# Minibinder variants against L-threonylcarbamoyladenylate synthase

Target sequence: MGERDKRTRIIADGEEARREAKRIIEGGGLIAFLTDTFYGLGADPFNRAAIQSIFRLKGRDEGKPILVIASDMEAASRLIAERTPLFDLFSRQFWPGPLTLVVRAAKDVPEELTAGTGTVGVRIPAVEAVRELVHICGGALTATSANPSGAEPALTAEMVFDYFPTGLDLIVDGGPARLDRPSTVLDVSSGEARIIREGAISRRELESLVAGS

Starting binder sequence: SFSLIAQGWEKRSIEELKKILKALMREVKVIMESAEGQSKEEKKLLEQQEKLLKLMEENPEKIREYMKEYIKVMNKYDTLNHKYLKKHYGDED

Predicted structure:
Amino acid sequence: MGERDKRTRIIADGEEARREAKRIIEGGGLIAFLTDTFYGLGADPFNRAAIQSIFRLKGRDEGKPILVIASDMEAASRLIAERTPLFDLFSRQFWPGPLTLVVRAAKDVPEELTAGTGTVGVRIPAVEAVRELVHICGGALTATSANPSGAEPALTAEMVFDYFPTGLDLIVDGGPARLDRPSTVLDVSSGEARIIREGAISRRELESLVAGS
Amino acid sequence: SFSLIAQGWEKRSIEELKKILKALMREVKVIMESAEGQSKEEKKLLEQQEKLLKLMEENPEKIREYMKEYIKVMNKYDTLNHKYLKKHYGDED
Repeated sequence: MGERDKRTRIIADGEEARREAKRIIEGGGLIAFLTDTFYGLGADPFNRAAIQSIFRLKGRDEGKPILVIASDMEAASRLIAERTPLFDLFSRQFWPGPLTLVVRAAKDVPEELTAGTGTVGVRIPAVEAVRELVHICGGALTATSANPSGAEPALTAEMVFDYFPTGLDLIVDGGPARLDRPSTVLDVSSGEARIIREGAISRRELESLVAGS
Repeated sequence: SFSLIAQGWEKRSIEELKKILKALMREVKVIMESAEGQSKEEKKLLEQQEKLLKLMEENPEKIREYMKEYIKVMNKYDTLNHKYLKKHYGDED
């Protein structure tokens, strides 16, 4: 009888939930938590086994990289091979915020996370409560949507439980999501910034920054 | 697409272009050292970029001439890289 067969616990965000989340993440476990957009599946982004568990839980294509939320620039920098002028331009303007930057990954970022691309998608979210939870959990958490592949994003802890009544060690209940659009994903891993996915930040906003600089 | 390198480079002074050159050399080196997941064609284009950057460093009087060719090679690389990454990152879930 594996631990993934146990009924998934739900704890409202607070001191107890954060202590439990920290313990679980340090032990290589999986949580769900409210991000700045939707509920996400959180694991230590440097723990290969935890990352593999996410793929199994979601039925996710192993060729799809998993995005990471960082609590601050120091934590984000651990994931990045090197900060570039292009990265600095967009991160300084839009972080904290709903912009995910795809960058060349640091050497110790697991291939399971990068899906063999040599890159990682990182953001520092605007919501302080999310940054605090991520900080307590070691500074960075994976943030792929907390749903089986192809299903709608989970907007409440109850929706996460309905998807994963077993298989998660904890759902941190942060209340209902207020933003139902995903982050904007911008590739800054090479010499040009290119939009991979337009989300909460529009193409026009991004283009205005380059024109103005 | 939007690029800091392409923005107004023709109007910049030689001293500004030398600073840009150092930044480009560092960026290309980082990409080459973390080349996991890149195709044979992409790696060839990175090698061409590195060669052109070294030519500019060695021949400052020809920096504008080599910059034109560098931009062409960089755009080819960036287009291939973006297409690859868009396929991998483009669908959430």

The target was L-threonylcarbamoyladenylate synthase from Acidobacteriota, possibly a single domain of it. The 93-residue binder met it in three places. Its N-terminal loop lay against target Leu86, Ala193 and Val210, and its first helix crossed target Glu82 and Arg104. Its third helix ran from the target's Ser189–Glu192 loop toward Thr117, placing binder Tyr89 among target Pro65, Leu67, Val102 and Ile196.

All structures and binding effects described here came from computational prediction, not from experiment. Each design added one or two swaps to the best binder so far, called the reference.

1. The swap p.Asp91Tyr was predicted to impair binding severely. Asp91, in the binder's C-terminal tail, had no lasting contact with the target, and the tyrosine variant could not be placed reliably. The tail may have needed a small or acidic residue, but no lost contact explained the result.

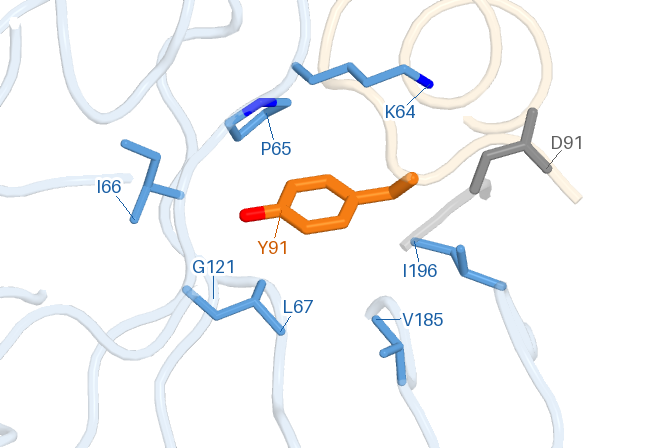
Binder p.Asp91Tyr, with the old side chain in gray, the new one in orange, and target residues including Lys64, Pro65 and Leu67 in blue. Each close-up shows one of several predicted models, with close polar atoms joined by dashes; the text follows the consensus of the predictions, so the two can differ.

2. With p.His82Val, the complex was predicted to be greatly destabilized. From the third helix, His82 had rested against target Arg194 and Ile196 and hydrogen-bonded to the backbone of Ile195. The variant's position was uncertain, but a short, branched valine probably could not reach that strand as the ring had.

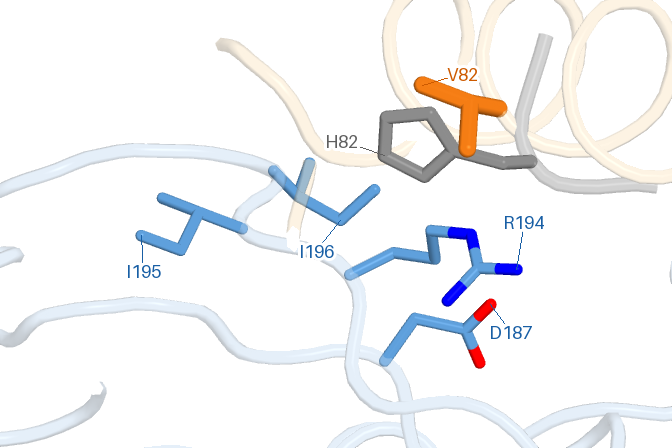
Binder p.His82Val beside target Arg194, Ile195 and Ile196.

3. Introducing p.Ala35Ser was predicted to improve binding, and this design became the reference. Just past the first helix, alanine had grazed target Arg104, whereas serine held no persistent contact. Elsewhere, binder Arg26 gained a hydrogen bond to the target's Arg83 backbone and binder Glu27 gained one to target Thr84, while binder Ser3 lost its bond to target Gly191. Any benefit was therefore likely indirect, perhaps through the shape of the loop.

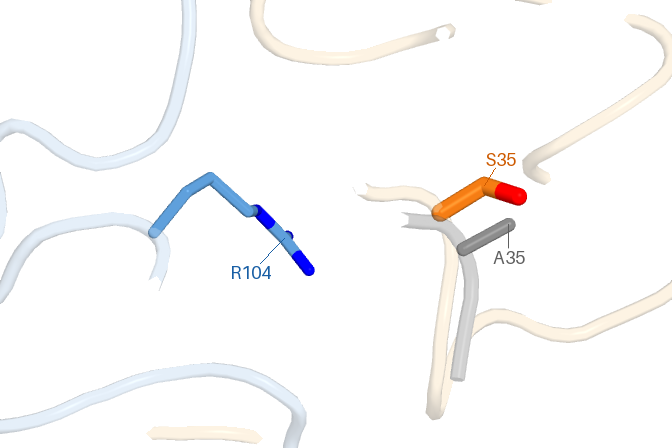
Binder p.Ala35Ser near target Arg104.

4. The design carrying p.Glu36Leu showed sharply diminished predicted binding. In the same loop, Glu36 had lain against target Gly118 and bonded through its backbone to target Arg104, though it sat near the like charge of target Glu111. Leucine removed that charge, yet gave no dependable binding arrangement. The loop's need for a polar residue may have outweighed the repulsion.

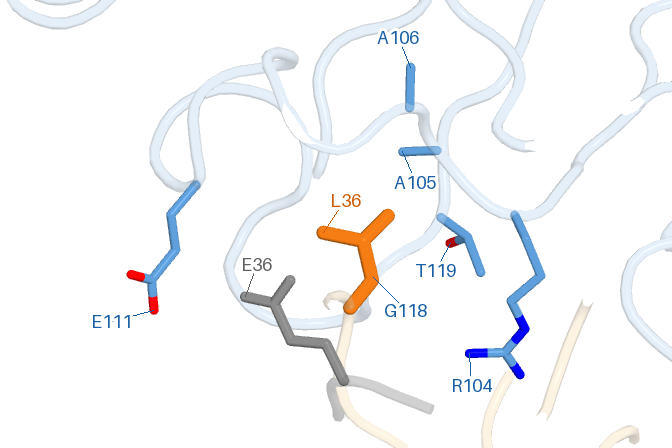
Binder p.Glu36Leu with target Arg104, Glu111 and Gly118.

5. Together, p.Ser34Thr/p.His88Tyr left predicted binding essentially unchanged, and neither swap was kept. At the end of the first helix, threonine preserved serine's packing and backbone hydrogen bond with target Arg104. In the third helix, tyrosine retained histidine's contacts with target Pro65 and Thr117 and added Gly63. Both replacements seemed to do much the same work, although opposing effects could have cancelled.

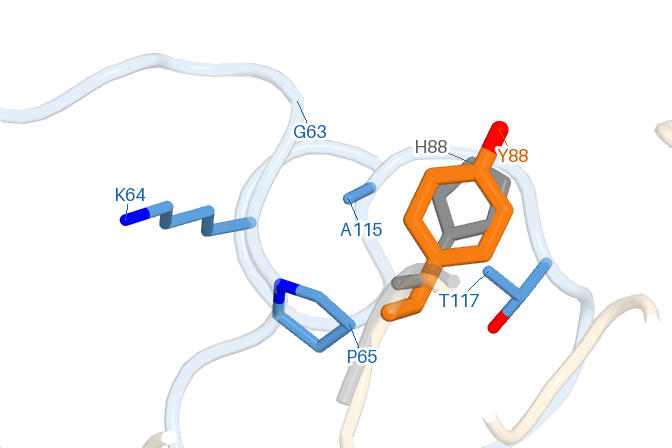
Binder p.His88Tyr beside target Gly63, Pro65 and Thr117.

6. The pair p.Glu36Thr/p.Tyr89Phe was predicted to destabilize the complex drastically. Besides filling its hydrophobic site, binder Tyr89 had hydrogen-bonded to target Thr119 and to the backbone of Thr119 and Val120. Phenylalanine lacks the hydroxyl for such bonds. However, the variant had no reliable placement, and replacing binder Glu36 had already been costly, so neither swap could be blamed alone.

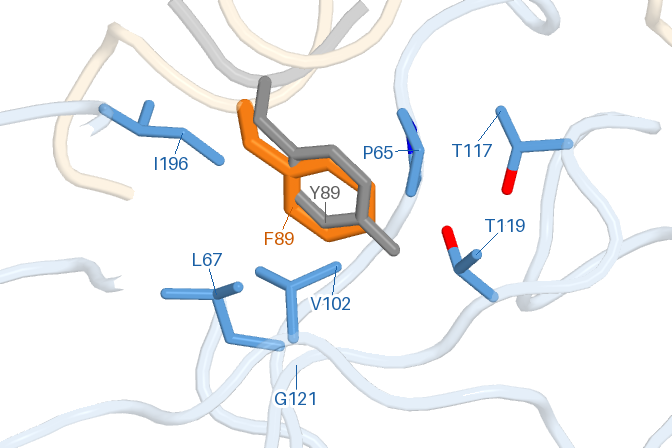
Binder p.Tyr89Phe among target Pro65, Leu67, Val102 and Thr119.

7. On its own, p.Glu36Tyr was predicted to diminish binding. Tyrosine only brushed the target's Gly116–Gly118 loop, and the backbone bond to target Arg104 disappeared, as did binder Glu27's contacts with target Thr84. As with leucine, this suggested that glutamate supported a loop shape that more hydrophobic residues did not.

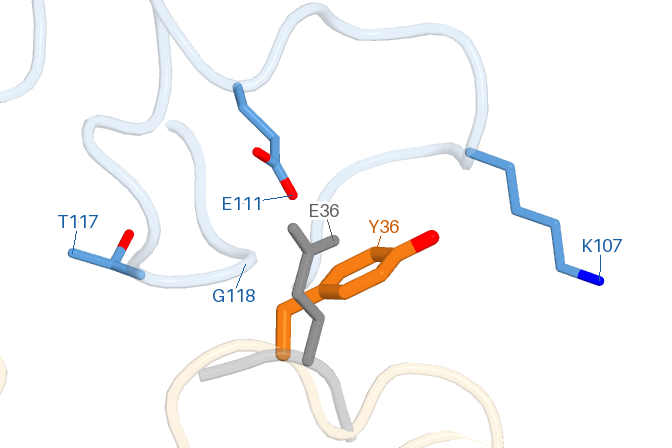
Binder p.Glu36Tyr near target Glu111, Thr117 and Gly118.

8. Combining p.Asn75Lys/p.Asp78Gly was predicted to stabilize the complex, and both third-helix swaps entered the reference. Position 75 only skimmed target Glu192 and Arg194 before and after. Asp78 had hydrogen-bonded to the target's Ser190–Glu192 loop, but held its negative charge close to Glu192; glycine instead bonded through its backbone to target Arg194. Relief of repulsion, possibly helped by lysine's positive charge, was a plausible reason, though the swaps were not tested separately.

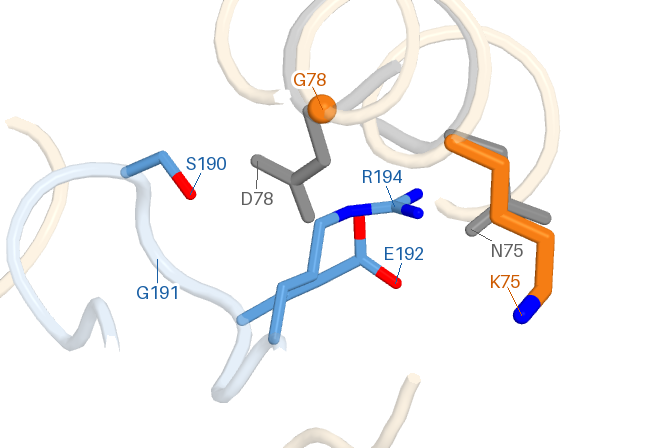
Binder p.Asn75Lys/p.Asp78Gly with target Ser190, Glu192 and Arg194.

9. Predicted binding was impaired by p.Glu27Trp. From the first helix, Glu27 had fitted against target Thr84, Pro85 and Leu86, hydrogen-bonding to Thr84 and the Leu86 backbone. Tryptophan touched target Thr84, Arg104 and Ser189 without either bond. Its large ring may have fitted poorly between these target segments.

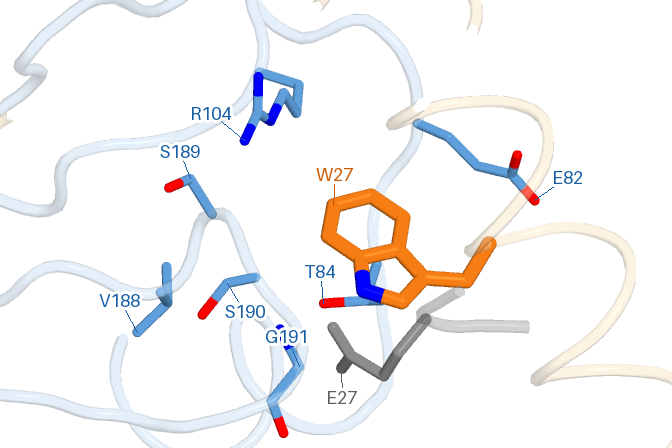
Binder p.Glu27Trp among target Thr84, Arg104 and Ser189.

10. At the same position, p.Glu27Met made no appreciable difference to predicted binding, so the reference stood. Methionine also gave up glutamate's hydrogen bonds, settling against target Ser190 and Gly191. Those bonds thus appeared replaceable, which pointed to bulk or rigidity as tryptophan's drawback.

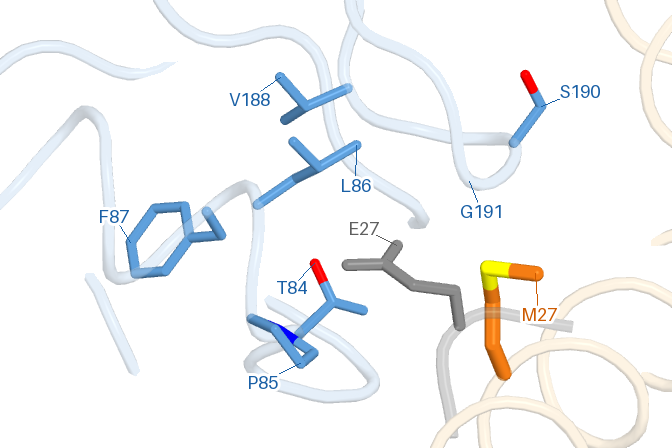
Binder p.Glu27Met with target Thr84, Ser190 and Gly191.

11. The complex with p.His88Thr was predicted to be about as stable as the reference, and the swap was not retained. Threonine kept the contact with target Pro65 but lost Thr117, while binder Glu92 gained a backbone bond to target Arg197. A ring seemed unnecessary at position 88.

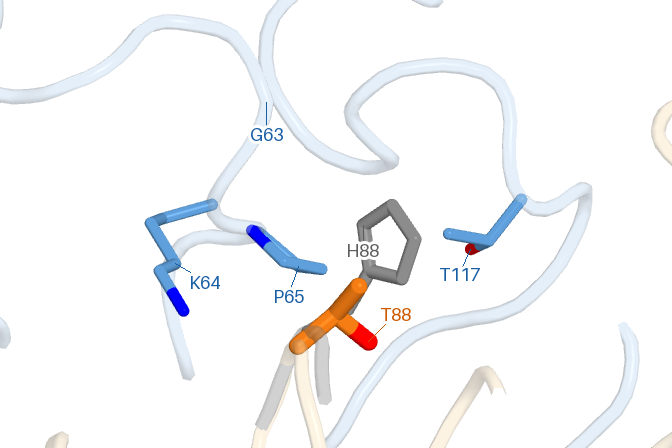
Binder p.His88Thr near target Pro65 and Thr117.

12. Made alone, p.Ser34Thr was predicted to boost binding and gave the next reference. Threonine kept a side-chain hydrogen bond to target Arg104, lost the backbone one, and reached target Gly118, plausibly through its extra methyl group. Binder Ser35 also gained a bond to Arg104, and binder Phe2 met target Leu86. Design 5 had included this swap without a predicted gain, so either its partner there or the later changes at positions 75 and 78 may have mattered.

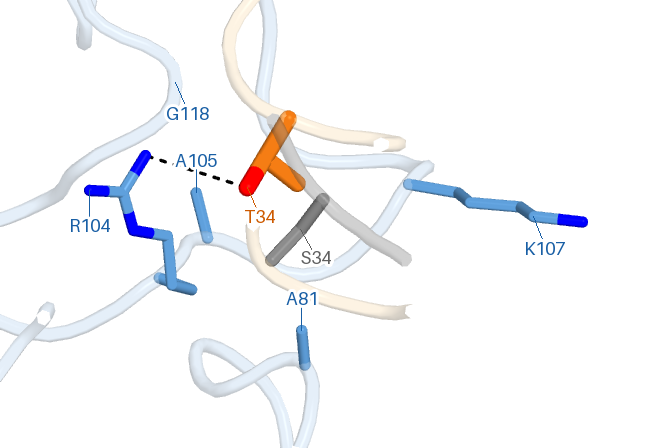
Binder p.Ser34Thr beside target Arg104 and Gly118.

13. The combination p.Glu27Phe/p.Met74Gln was predicted to impair binding. Phenylalanine lay against target Thr84, Ser190 and Gly191, but lacked the bond that Glu27 now made to the Gly191 backbone. In the third helix, glutamine reduced methionine's packing against target Glu192 to a glancing contact. The result echoed tryptophan at position 27, although either swap could have been responsible.

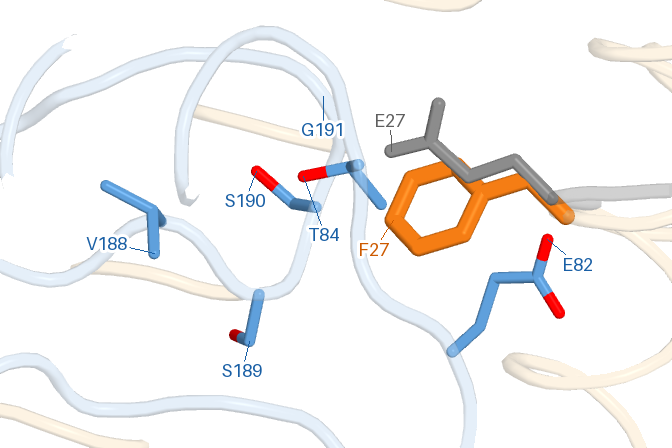
Binder p.Glu27Phe among target Thr84, Ser190 and Gly191.

14. With p.Gly78Gln, predicted binding held roughly level, and glycine stayed in the reference. Glutamine exchanged the backbone bond to target Arg194 for packing and a hydrogen bond at target Ser190. Tolerance of this larger, neutral residue fitted the idea that aspartate's charge, more than its size, had been unfavorable.

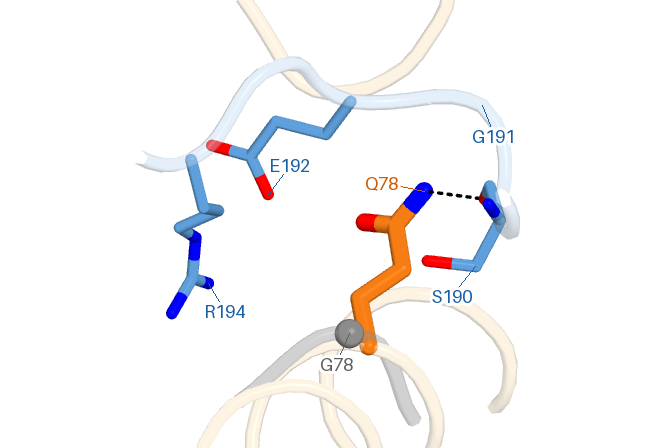
Binder p.Gly78Gln near target Ser190, Glu192 and Arg194.

15. Pairing p.Gln7His/p.Ser35Thr was predicted to destabilize the complex. In the N-terminal loop, either residue at position 7 made only faint contact with target Val210. Thr35 lost serine's hydrogen bond to target Arg104, and neighboring binder Thr34 lost its packing against target Gly118. Branching at position 35 may have disturbed the loop, but a contribution from His7 could not be excluded.

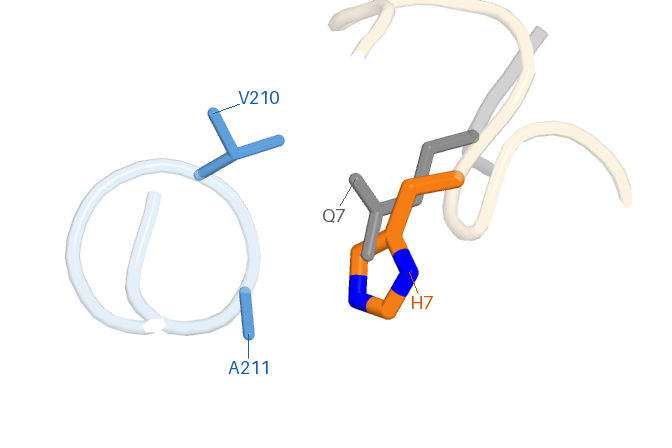
Binder p.Gln7His beside target Val210 and Ala211.

16. The swap p.Leu85Thr was predicted to diminish binding. From the third helix, leucine had covered target Thr117 and Thr119, whereas threonine touched and hydrogen-bonded to target Asp187. The new polar contact apparently did not repay the loss of leucine's broader nonpolar packing.

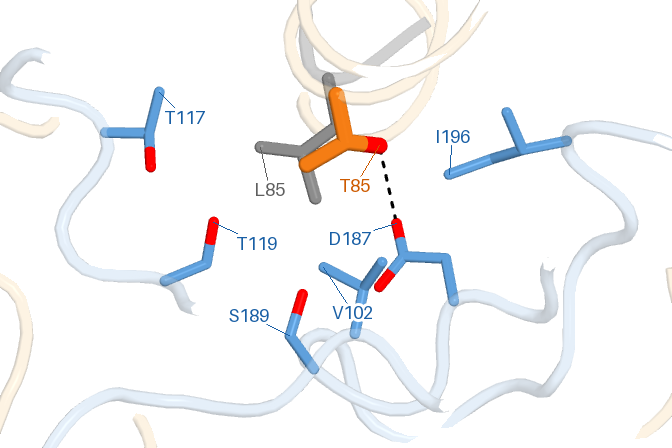
Binder p.Leu85Thr with target Thr117, Thr119 and Asp187.

17. For p.His82Glu, the prediction was a destabilized complex. Glutamate formed a salt bridge with target Arg194 but gave up histidine's contact with target Ile196, and the binder's N-terminal contacts shifted too. Taken with the valine design, this suggested that spanning both target residues mattered more than pairing charges.

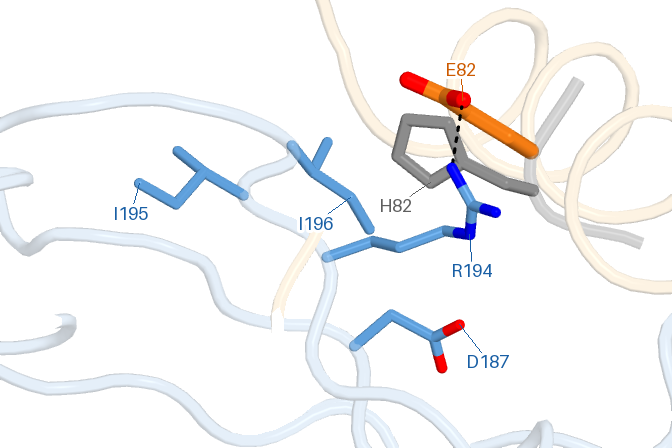
Binder p.His82Glu beside target Asp187, Arg194 and Ile196.

Design 12 was the best overall. It carried p.Ser34Thr/p.Ala35Ser/p.Asn75Lys/p.Asp78Gly and was predicted to bind far better than the starting binder, with a confidently modelled interface.

Final binder sequence: SFSLIAQGWEKRSIEELKKILKALMREVKVIMETSEGQSKEEKKLLEQQEKLLKLMEENPEKIREYMKEYIKVMKKYGTLNHKYLKKHYGDED

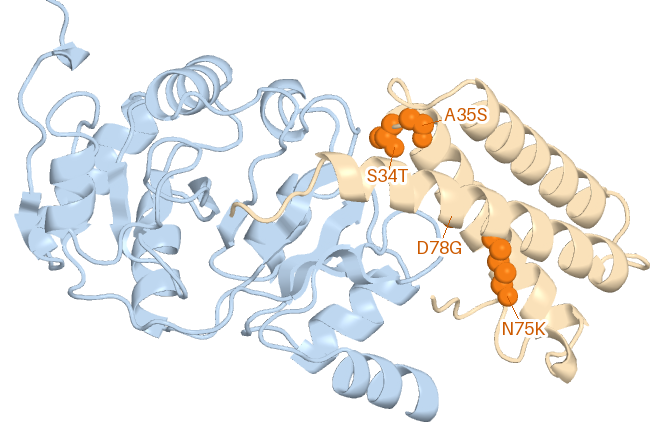
The whole final complex, with the target in pale blue, the binder in pale orange, and side chains that differ from the start as orange spheres.

The predictions favored a binder that kept His82 across target Arg194 and Ile196, Leu85 over target Thr117 and Thr119, and Tyr89 in its hydrophobic site, although Tyr89 was never changed alone. Around target Arg104 they favored small hydroxyl-bearing residues, binder Thr34 and Ser35, followed by Glu36. Binder position 78 suited a neutral residue near target Glu192, position 27 accepted flexible glutamate or methionine, and position 88 was comparatively tolerant. The final model also used both ends of the binder, with Phe2 pairing backbones with target Ala193, and Glu92 and Asp93 forming salt bridges to target Arg60 and Arg197, though no swap tested these.

The predictions argued against a bulky ring at binder position 27, leucine or tyrosine at 36, and tyrosine at 91. They also disfavored trading the packing at positions 82 and 85 for a single salt bridge or hydrogen bond.